Minibinder variants against a Burkholderiales SIS domain-containing protein

A loop methionine, touched by both interface helices of a 72-residue minibinder, marks the site examined here on an SIS domain-containing protein from Burkholderiales. All structures and binding effects described below are computed, and none is measured.

Target sequence: MNPSAHRRRIMKALDQLQRDFGAFFPTGHMVVAFHQAEDAHRVVHELEAMMHRPPDVLEVAPEDMAAFAERNLHEAGFIANLGTSLSTVQAFLDAARAGATFLILPTPNQQMAEHVSQAIHHVPFMLAERYHRMVIETVH

Starting binder sequence: NKDDERILRLLLDKGRHIRRLIREYKRKVRQSGGADRRTYRKQLADFEAYYRPLRKQITGDTRKIRRQRAAQ

This is the structural model for those sequences.
């Protein structure tokens, strides 16, 4: 796949994820930022091993996440300032501008969230945010 | 379960935050006039509209956890 077609597919996938009052709010997912892309790839491989199948993961390059987050911050309405939705998108933009690679991973239940949490703690990560209905849980 | 309890605590924290904002913006409406008051009224209405489904979620999740504990 050429780079432009890949970027279009990634941006379309990001646009299809849920929003809450215009702010990016991918309910039932964890968003994780890595300073090194190879650490993100190690996490994907570990999850494949734990699950015995490829994870349904979206990997987002720094430039794609920065463009998406900039657009989301511009388009979100005043109401999105309730709680941490927009401040979290701002943190994604800041990490992306610093060169972070992102993974967006489904965490539909506690078991899956624990698998993801175990895998990301085996590498350095910059941030990890788990989206539930109406709330965001920071993973430390 | 543990996940449900953690989510409820986060929802309760968010509920407290939004109630603080509602109180703050009620004061702003009271203390303002003209175009500023119209703006604050709209913002307050938006906060109250957001709080309504959040309160419903809190109520539902509280009932769910109570039922889970009673079944043990």
């Amino acid at each position: 796949m050429n780079p432009s077609a890949h970027r279009r597919r990634i941006m379309k996938a990001l646009d299809q994820l849920q929003r809450d009052f215009g702010a990016f709010f991918p309910t039932g997912h964890m968003v994780v930022a890595f300073h090194q892309a190879e650490d993100a790839h190690r996490v994907v491989h570990e999850l494949e091993a734990m699950m015995h199948r490829p994870p349904d993961v979206l990997e987002v390059a720094p430039e794609d996440m920065a463009a998406f987050a900039e657009r989301n911050l511009h388009e979100a309405g005043f109401i999105a300032n309730l709680g941490t939705s927009l401040s979290t998108v701002q943190a994604f933009l800041d990490a992306a501008r610093a060169g972070a690679t992102f993974l967006i991973l489904p965490t539909p239940n506690q078991q899956m969230a624990e698998h993801v949490s175990q895998a990301i703690h085996h590498v350095p990560f910059m941030l990890a945010e788990r989206y539930h209905r109406m709330v965001i849980e920071t993973v430390h | 379960n543990k996940d449900d309890e953690r989510i409820l605590r986060l929802l309760l924290d968010k509920g407290r935050h939004i109630r603080r904002l509602i109180r703050e913006y009620k004061r702003k409406v009271r203390q303002s006039g003209g175009a500023d008051r119209r703006t604050y009224r709209k913002q307050l209405a938006d906060f109250e509209a957001y709080y309504r489904p959040l309160r419903k979620q809190i109520t539902g999740d509280t009932r769910k956890i109570r039922r889970q504990r009673a079944a043990q």

That methionine is M134. Binder helix 1 runs along target H132, M134, V135 and E137 and reaches Q110 and R130. Helix 2 meets target R133, M134 and a hydrophobic patch formed by F21, F78, I79 and L82. Each design carries substitutions in the template, meaning the best binder so far, initially the starting sequence.

The first design is L11→V/Y50→K. Binder L11 rests on target V135, while Y50 spans F21, I79, L82 and M134. The predicted effect is strongly negative, and the template stays. No reliable bound arrangement emerges, so new contacts cannot be assigned. Replacing a broad aromatic ring with a charge probably suits this hydrophobic patch poorly, although valine may contribute.

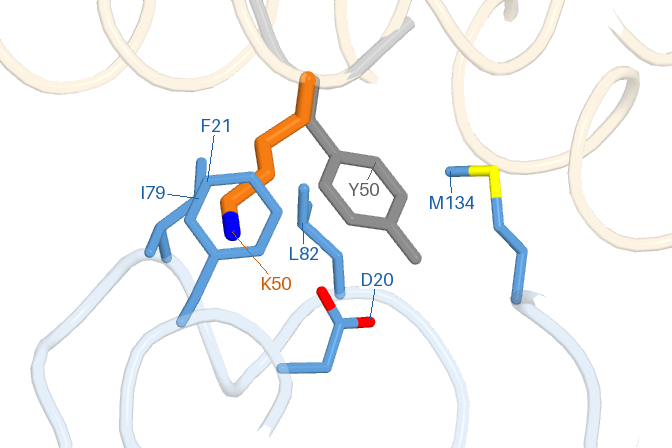
Y50→K overlaid on the starting pose near target F21, I79, L82 and M134, with the old side chain gray, the new one orange and target residues blue. Throughout, dashed lines are the polar contacts of just the one model drawn; the text follows the consensus of the predictions, so the two can differ.

In D3→E/R6→K, the original D3 touches target Q110 and pairs with R130, while R6 pairs with E137 but lies near the positive R130. The design outperforms the start in silico and becomes the template. Both salt bridges persist, and K6 also packs against E137. The altered side-chain lengths may fit these neighboring target charges more comfortably.

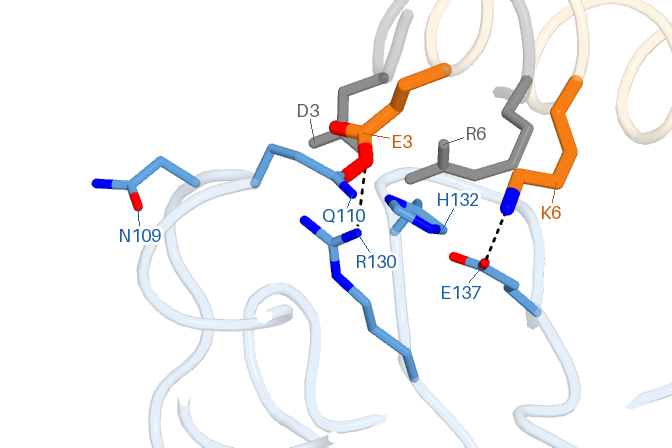
D3→E/R6→K with target Q110, R130 and E137.

K14→H/F47→I replaces a lysine hydrogen-bonded to the target M134 backbone and a phenylalanine that, in this template, leans on L82. The pair is predicted to strengthen binding and is carried forward. H14 lies against V135, and I47 meets F78 as well as L82. More compact side chains may nest better here, though neither can be credited alone.

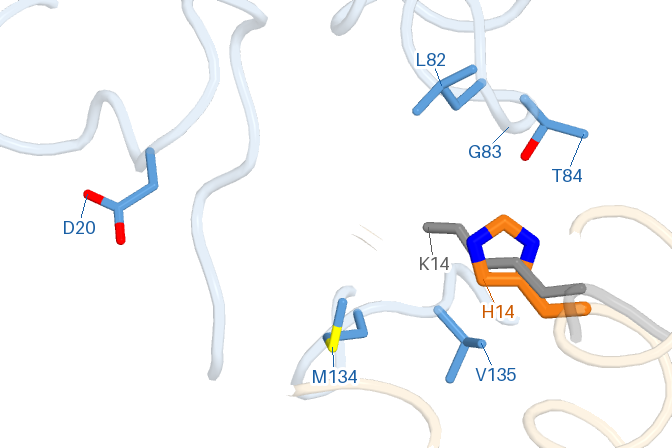
K14→H with target L82, G83, M134 and V135.

L10→F/H14→D alters helix 1, where L10 covers target V135 and E137 and H14 adjoins V135. The design is inferior by the score and is set aside. F10 keeps the same partners, but D14 only grazes M134, and hydrogen bonds from binder H17 to the L82 backbone and from Q57 to R133 disappear. A short carboxylate plausibly makes a poor substitute for histidine's packing.

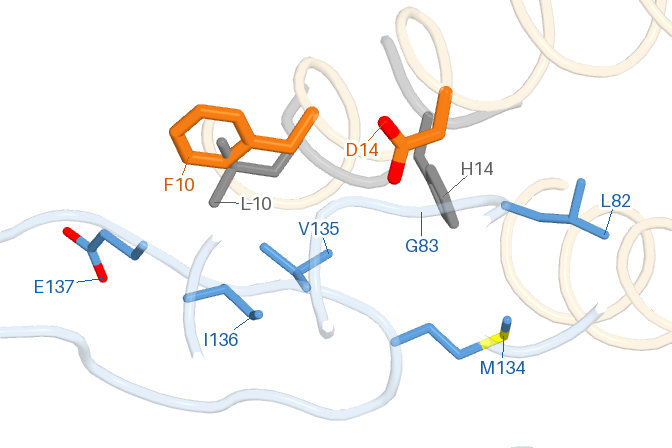
L10→F/H14→D with target M134, V135 and E137.

On helix 2, P53→E/Q57→L changes a proline touching target M134 and a glutamine that lies against R133 and hydrogen-bonds to it. The predicted effect is positive, and both substitutions enter the template. E53 still touches M134, while L57 gives up the hydrogen bond and covers both R133 and M134. Added nonpolar contact and a more regular helix without proline are both possible causes.

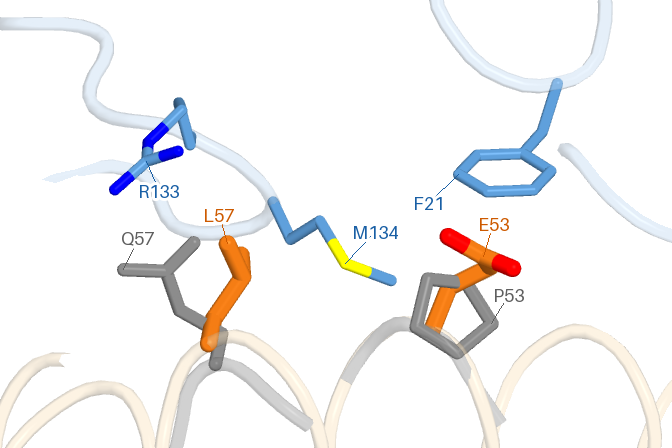
P53→E/Q57→L with target F21, R133 and M134.

L11→V/L57→Y exchanges the leucine on target V135 and the leucine on R133 and M134. This design underperforms in silico and is not kept. The new residues have the same partners, so the contacts do not explain the decline. Valine's lower helix propensity or tyrosine's bulk could be involved.

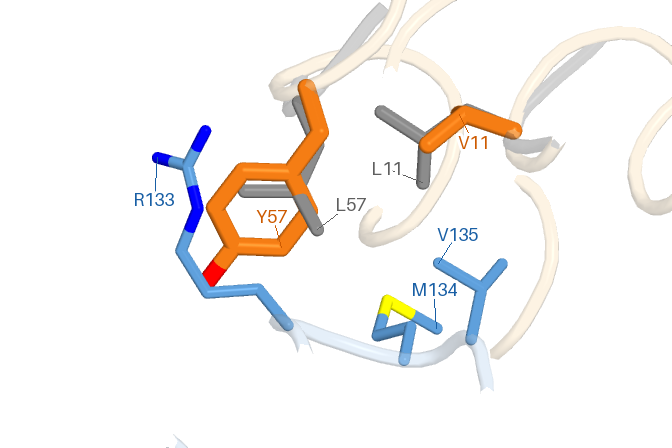
L11→V/L57→Y with target R133, M134 and V135.

In I7→T/L54→F, the outgoing isoleucine sits against target H132 and the leucine against M134. The pair is predicted to weaken binding greatly, leaving the template in place. T7 scarcely reaches H132. F54 stays on M134, but binder E53 loses that residue and I18 loses L82. Too little nonpolar bulk at one position and too much at the other may unsettle the fit.

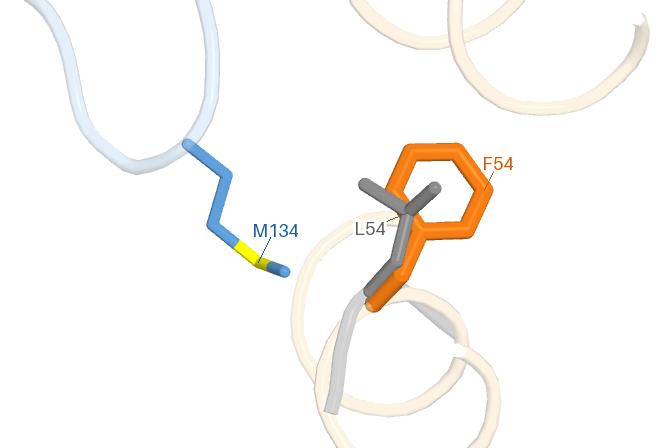
L54→F with target M134.

E3→M/D61→E involves a glutamate that touches target Q110 and pairs with R130, and an aspartate with no lasting target contact. The predicted effect is about neutral, and the template is retained. M3 loses the salt bridge but lies against Q110 and E137, while E61 remains unengaged. New packing may offset the lost charge pair.

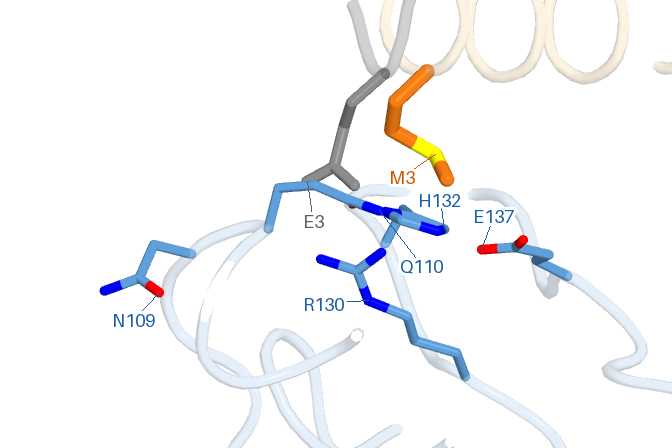
E3→M with target Q110, R130 and E137.

I7→V/H17→R shortens the residue on target H132 and replaces a histidine hydrogen-bonded to the L82 backbone. The design is roughly level by the score and is not adopted. V7 still reaches H132, whereas R17 finds no stable partner and binder D46 loses I79. Valine appears adequate, and the H17 hydrogen bond seems dispensable in this setting.

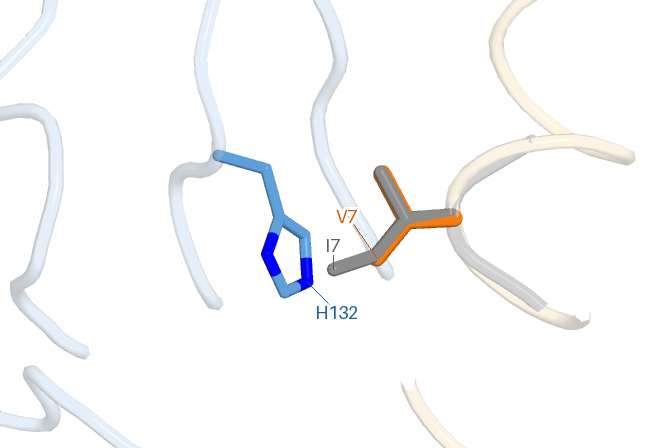
I7→V with target H132.

E3→D/I7→V trims both the glutamate at target Q110 and R130 and the isoleucine at H132. Predicted binding is essentially unchanged, so the template stands. V7 keeps its contact. D3 retains the salt bridge and adds a backbone hydrogen bond with Q110, but sits near the negative E137, and these effects may cancel.

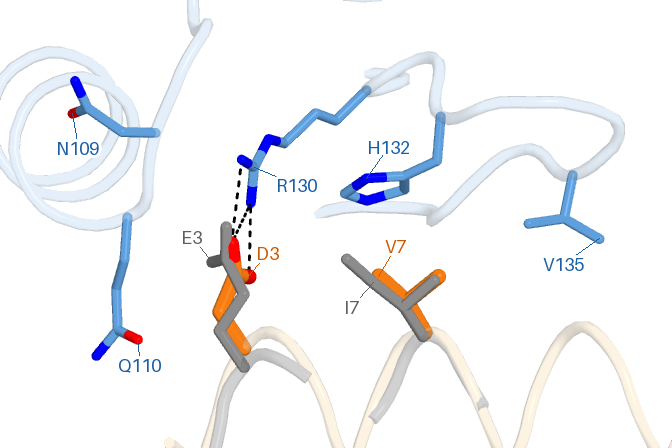
E3→D/I7→V with target Q110, R130 and H132.

Y50→F/L54→M modifies the tyrosine spanning target F21, I79, L82 and M134, and the leucine on M134. The predicted effect is negative, and neither substitution is kept. F50 no longer reaches I79, while M54 stays on M134. Binder H14 also shifts from V135 to L82 and G83, and H17 loses its hydrogen bond. Even conservative changes here may disturb how the helices settle on the target.

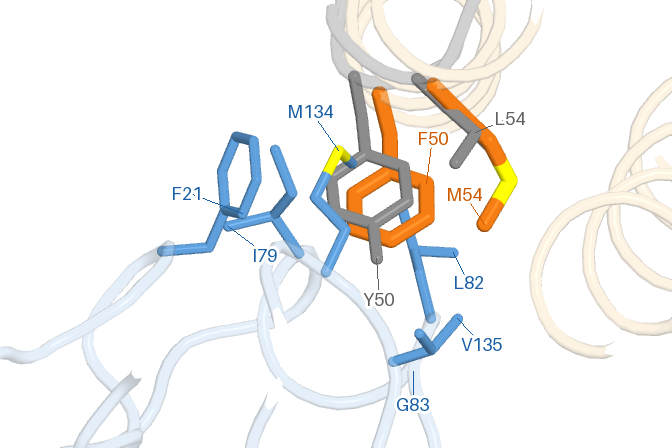
Y50→F/L54→M with target F21, I79, L82 and M134.

L10→P/L57→Y replaces the leucine over target V135 and E137 and the one over R133 and M134. The design is far inferior by the score and is dropped. Y57 keeps its partners, but P10 holds only V135, and binder H14, H17 and I18 lose contacts with V135 or L82. Proline lacks a backbone amide hydrogen and probably distorts helix 1, with tyrosine possibly adding to the cost.

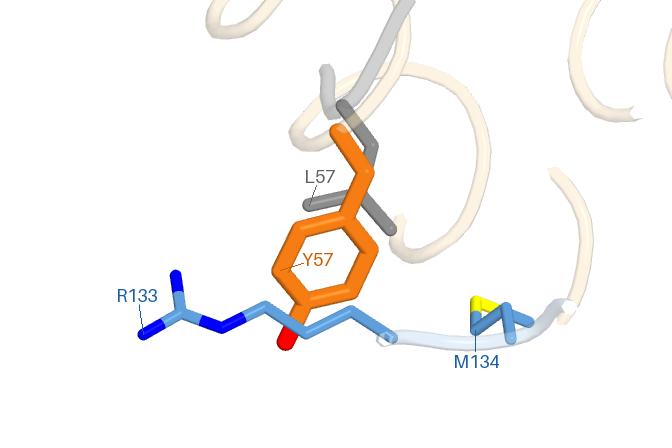
L57→Y with target R133 and M134.

In L11→R/I18→W, the existing leucine contacts target V135 and the isoleucine contacts L82. The design is superior by the score and becomes the template. R11 preserves the V135 contact and hydrogen-bonds to the R133 backbone, while W18 spreads over I79, L82 and G83. Binder H14 gains a hydrogen bond to the M134 backbone, although Y50 loses L82. Arginine can pack with its stem and bond with its tip, and tryptophan offers a wide surface, so either or both may help.

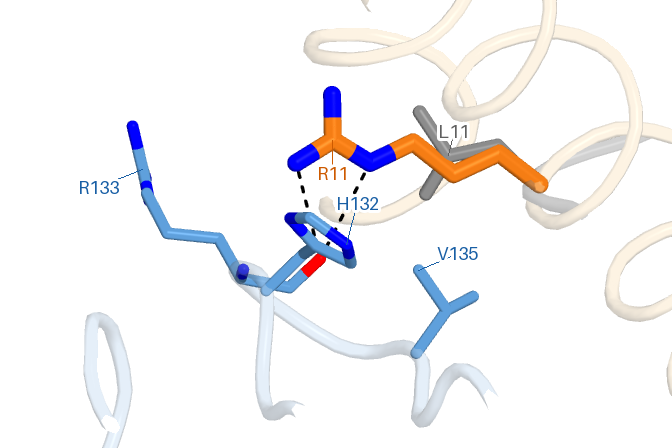
L11→R with target H132, R133 and V135.

K6→E/L21→I reverses the charge of a lysine paired with target E137 and close to R130, and reshapes a leucine on L82. The design performs comparably in silico and does not replace the template. I21 keeps L82, while E6 loses the salt bridge and faces the like charge of E137. Relief of repulsion from R130 may compensate, or this charge pair may matter little.

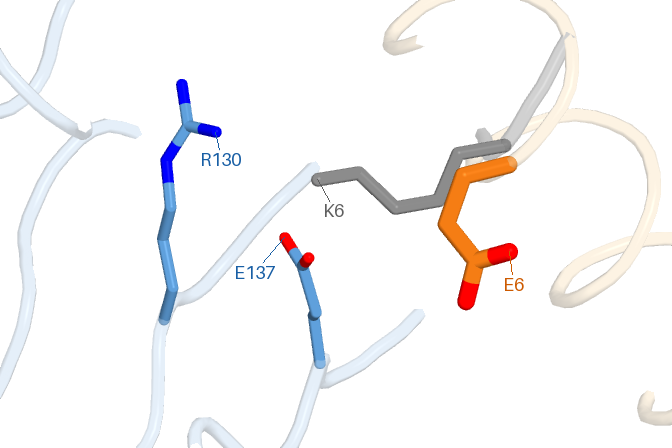
K6→E with target R130 and E137.

R11→D/H14→M changes residues that both touch target V135 and hydrogen-bond to the backbones of R133 and M134, respectively. Binding is predicted to weaken sharply, and the template is unchanged. D11 nevertheless forms a salt bridge with R133 and hydrogen bonds to the M134 and V135 backbones, while M14 rests on M134 and V135. These contacts do not account for the result, though stripping water from a carboxylate may cost more than the bonds return.

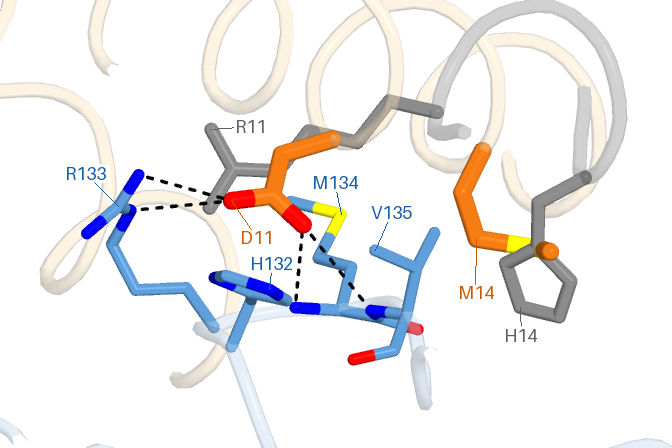
R11→D/H14→M with target R133, M134 and V135.

R11→Y/W18→L replaces the arginine at target R133 and V135 and the tryptophan across I79, L82 and G83. The design underperforms the template in silico and is discarded. Y11 touches V135 without the backbone hydrogen bond, L18 makes no persistent contact, and binder H14 loses its bond to M134. Reduced loop bonding and patch coverage together offer a likely explanation.

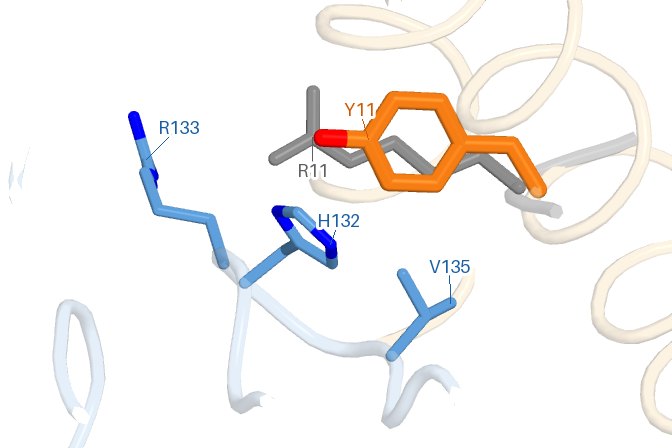
R11→Y with target H132, R133 and V135.

I7→Q/L54→D acts on the isoleucine at target H132 and the leucine at M134. The predicted effect is large and negative, so neither is retained. Q7 stays on H132, but D54 hardly meets M134. Binder W18 trades I79 and L82 for F21, and H14 loses its hydrogen bond, although E53 gains a salt bridge with R133. A short, charged side chain probably covers the methionine poorly.

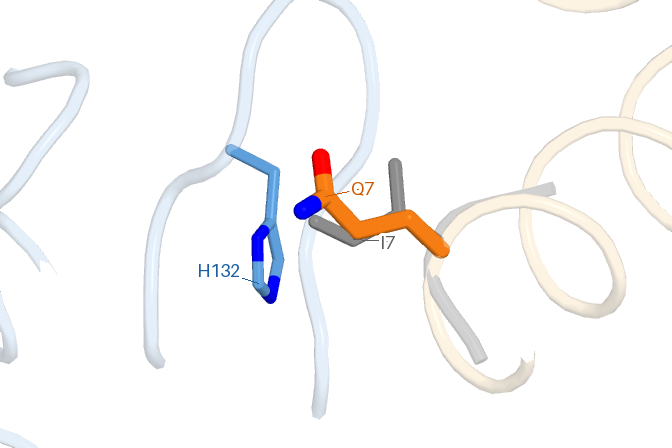
I7→Q with target H132.

In L10→P/E53→L, the leucine being replaced lies on target V135 and E137, and the glutamate on M134. The design underperforms by a wide margin in silico and is not carried forward. L53 maintains its contact, but P10 only brushes V135, the binder shifts position, and H14 loses its bond to M134. Distortion of helix 1 by proline is again a reasonable inference.

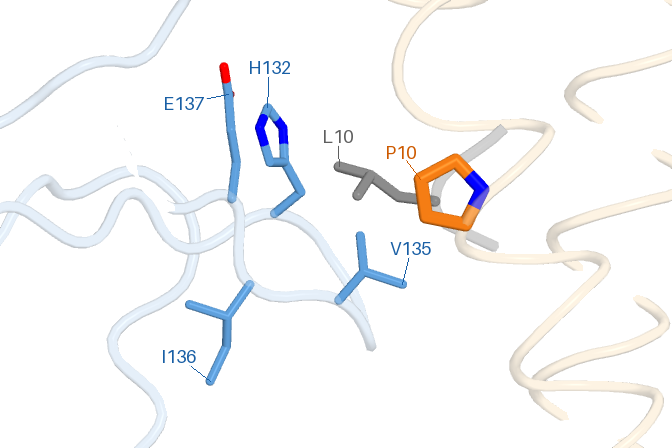
L10→P with target V135 and E137.

D46→N/L57→P changes an aspartate against target I79 and the leucine across R133 and M134. The design is markedly inferior by the score, and the template holds. N46 still meets I79, whereas P57 retains only R133. Proline probably both uncovers the methionine and strains helix 2, although its effect is not isolated.

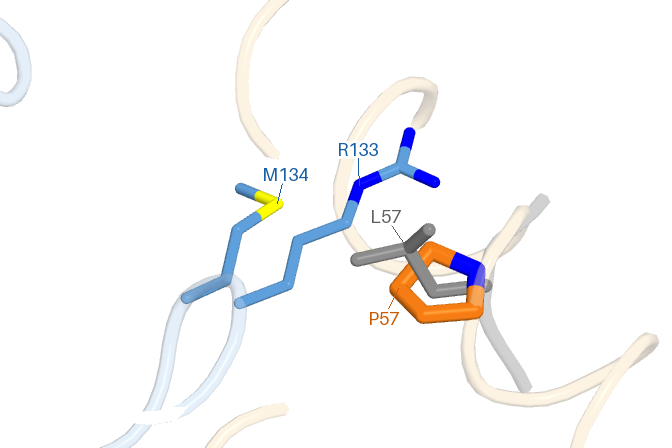
L57→P with target R133 and M134.

The best design overall is the template established by L11→R/I18→W. It carries D3→E/R6→K/L11→R/K14→H/I18→W/F47→I/P53→E/Q57→L, is far superior to the start by the score, and has a confidently predicted interface.

Final binder sequence: NKEDEKILRLRLDHGRHWRRLIREYKRKVRQSGGADRRTYRKQLADIEAYYRELRKLITGDTRKIRRQRAAQ

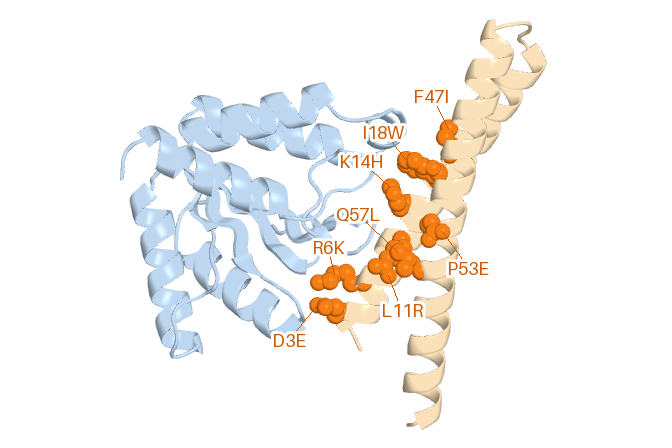
The final complex, with the target pale blue, the binder pale orange and side chains that differ from the start shown as orange spheres.

The predictions favor a binder that surrounds target M134 and V135 with nonpolar surface while hydrogen-bonding to the adjacent loop backbone. Binder L10, L54 and L57 provide that surface, and R11 and H14 combine packing with backbone bonds. On the hydrophobic patch, the favored residues are the broad aromatics W18 and Y50, supported by I47, L21 and Y25. Target H132 is served by a branched hydrophobic residue at binder position 7, either isoleucine or valine. Positions 3 and 6 can pair with target R130 and E137, but appear tolerant of change.

Because the substitutions come in pairs, preferences at single positions remain inferences. With that limit, the predictions favor avoiding proline at binder positions 10 and 57, aspartate at 11, 14 and 54, and lysine at 50, and they favor keeping intact helices and hydrophobic coverage over adding salt bridges.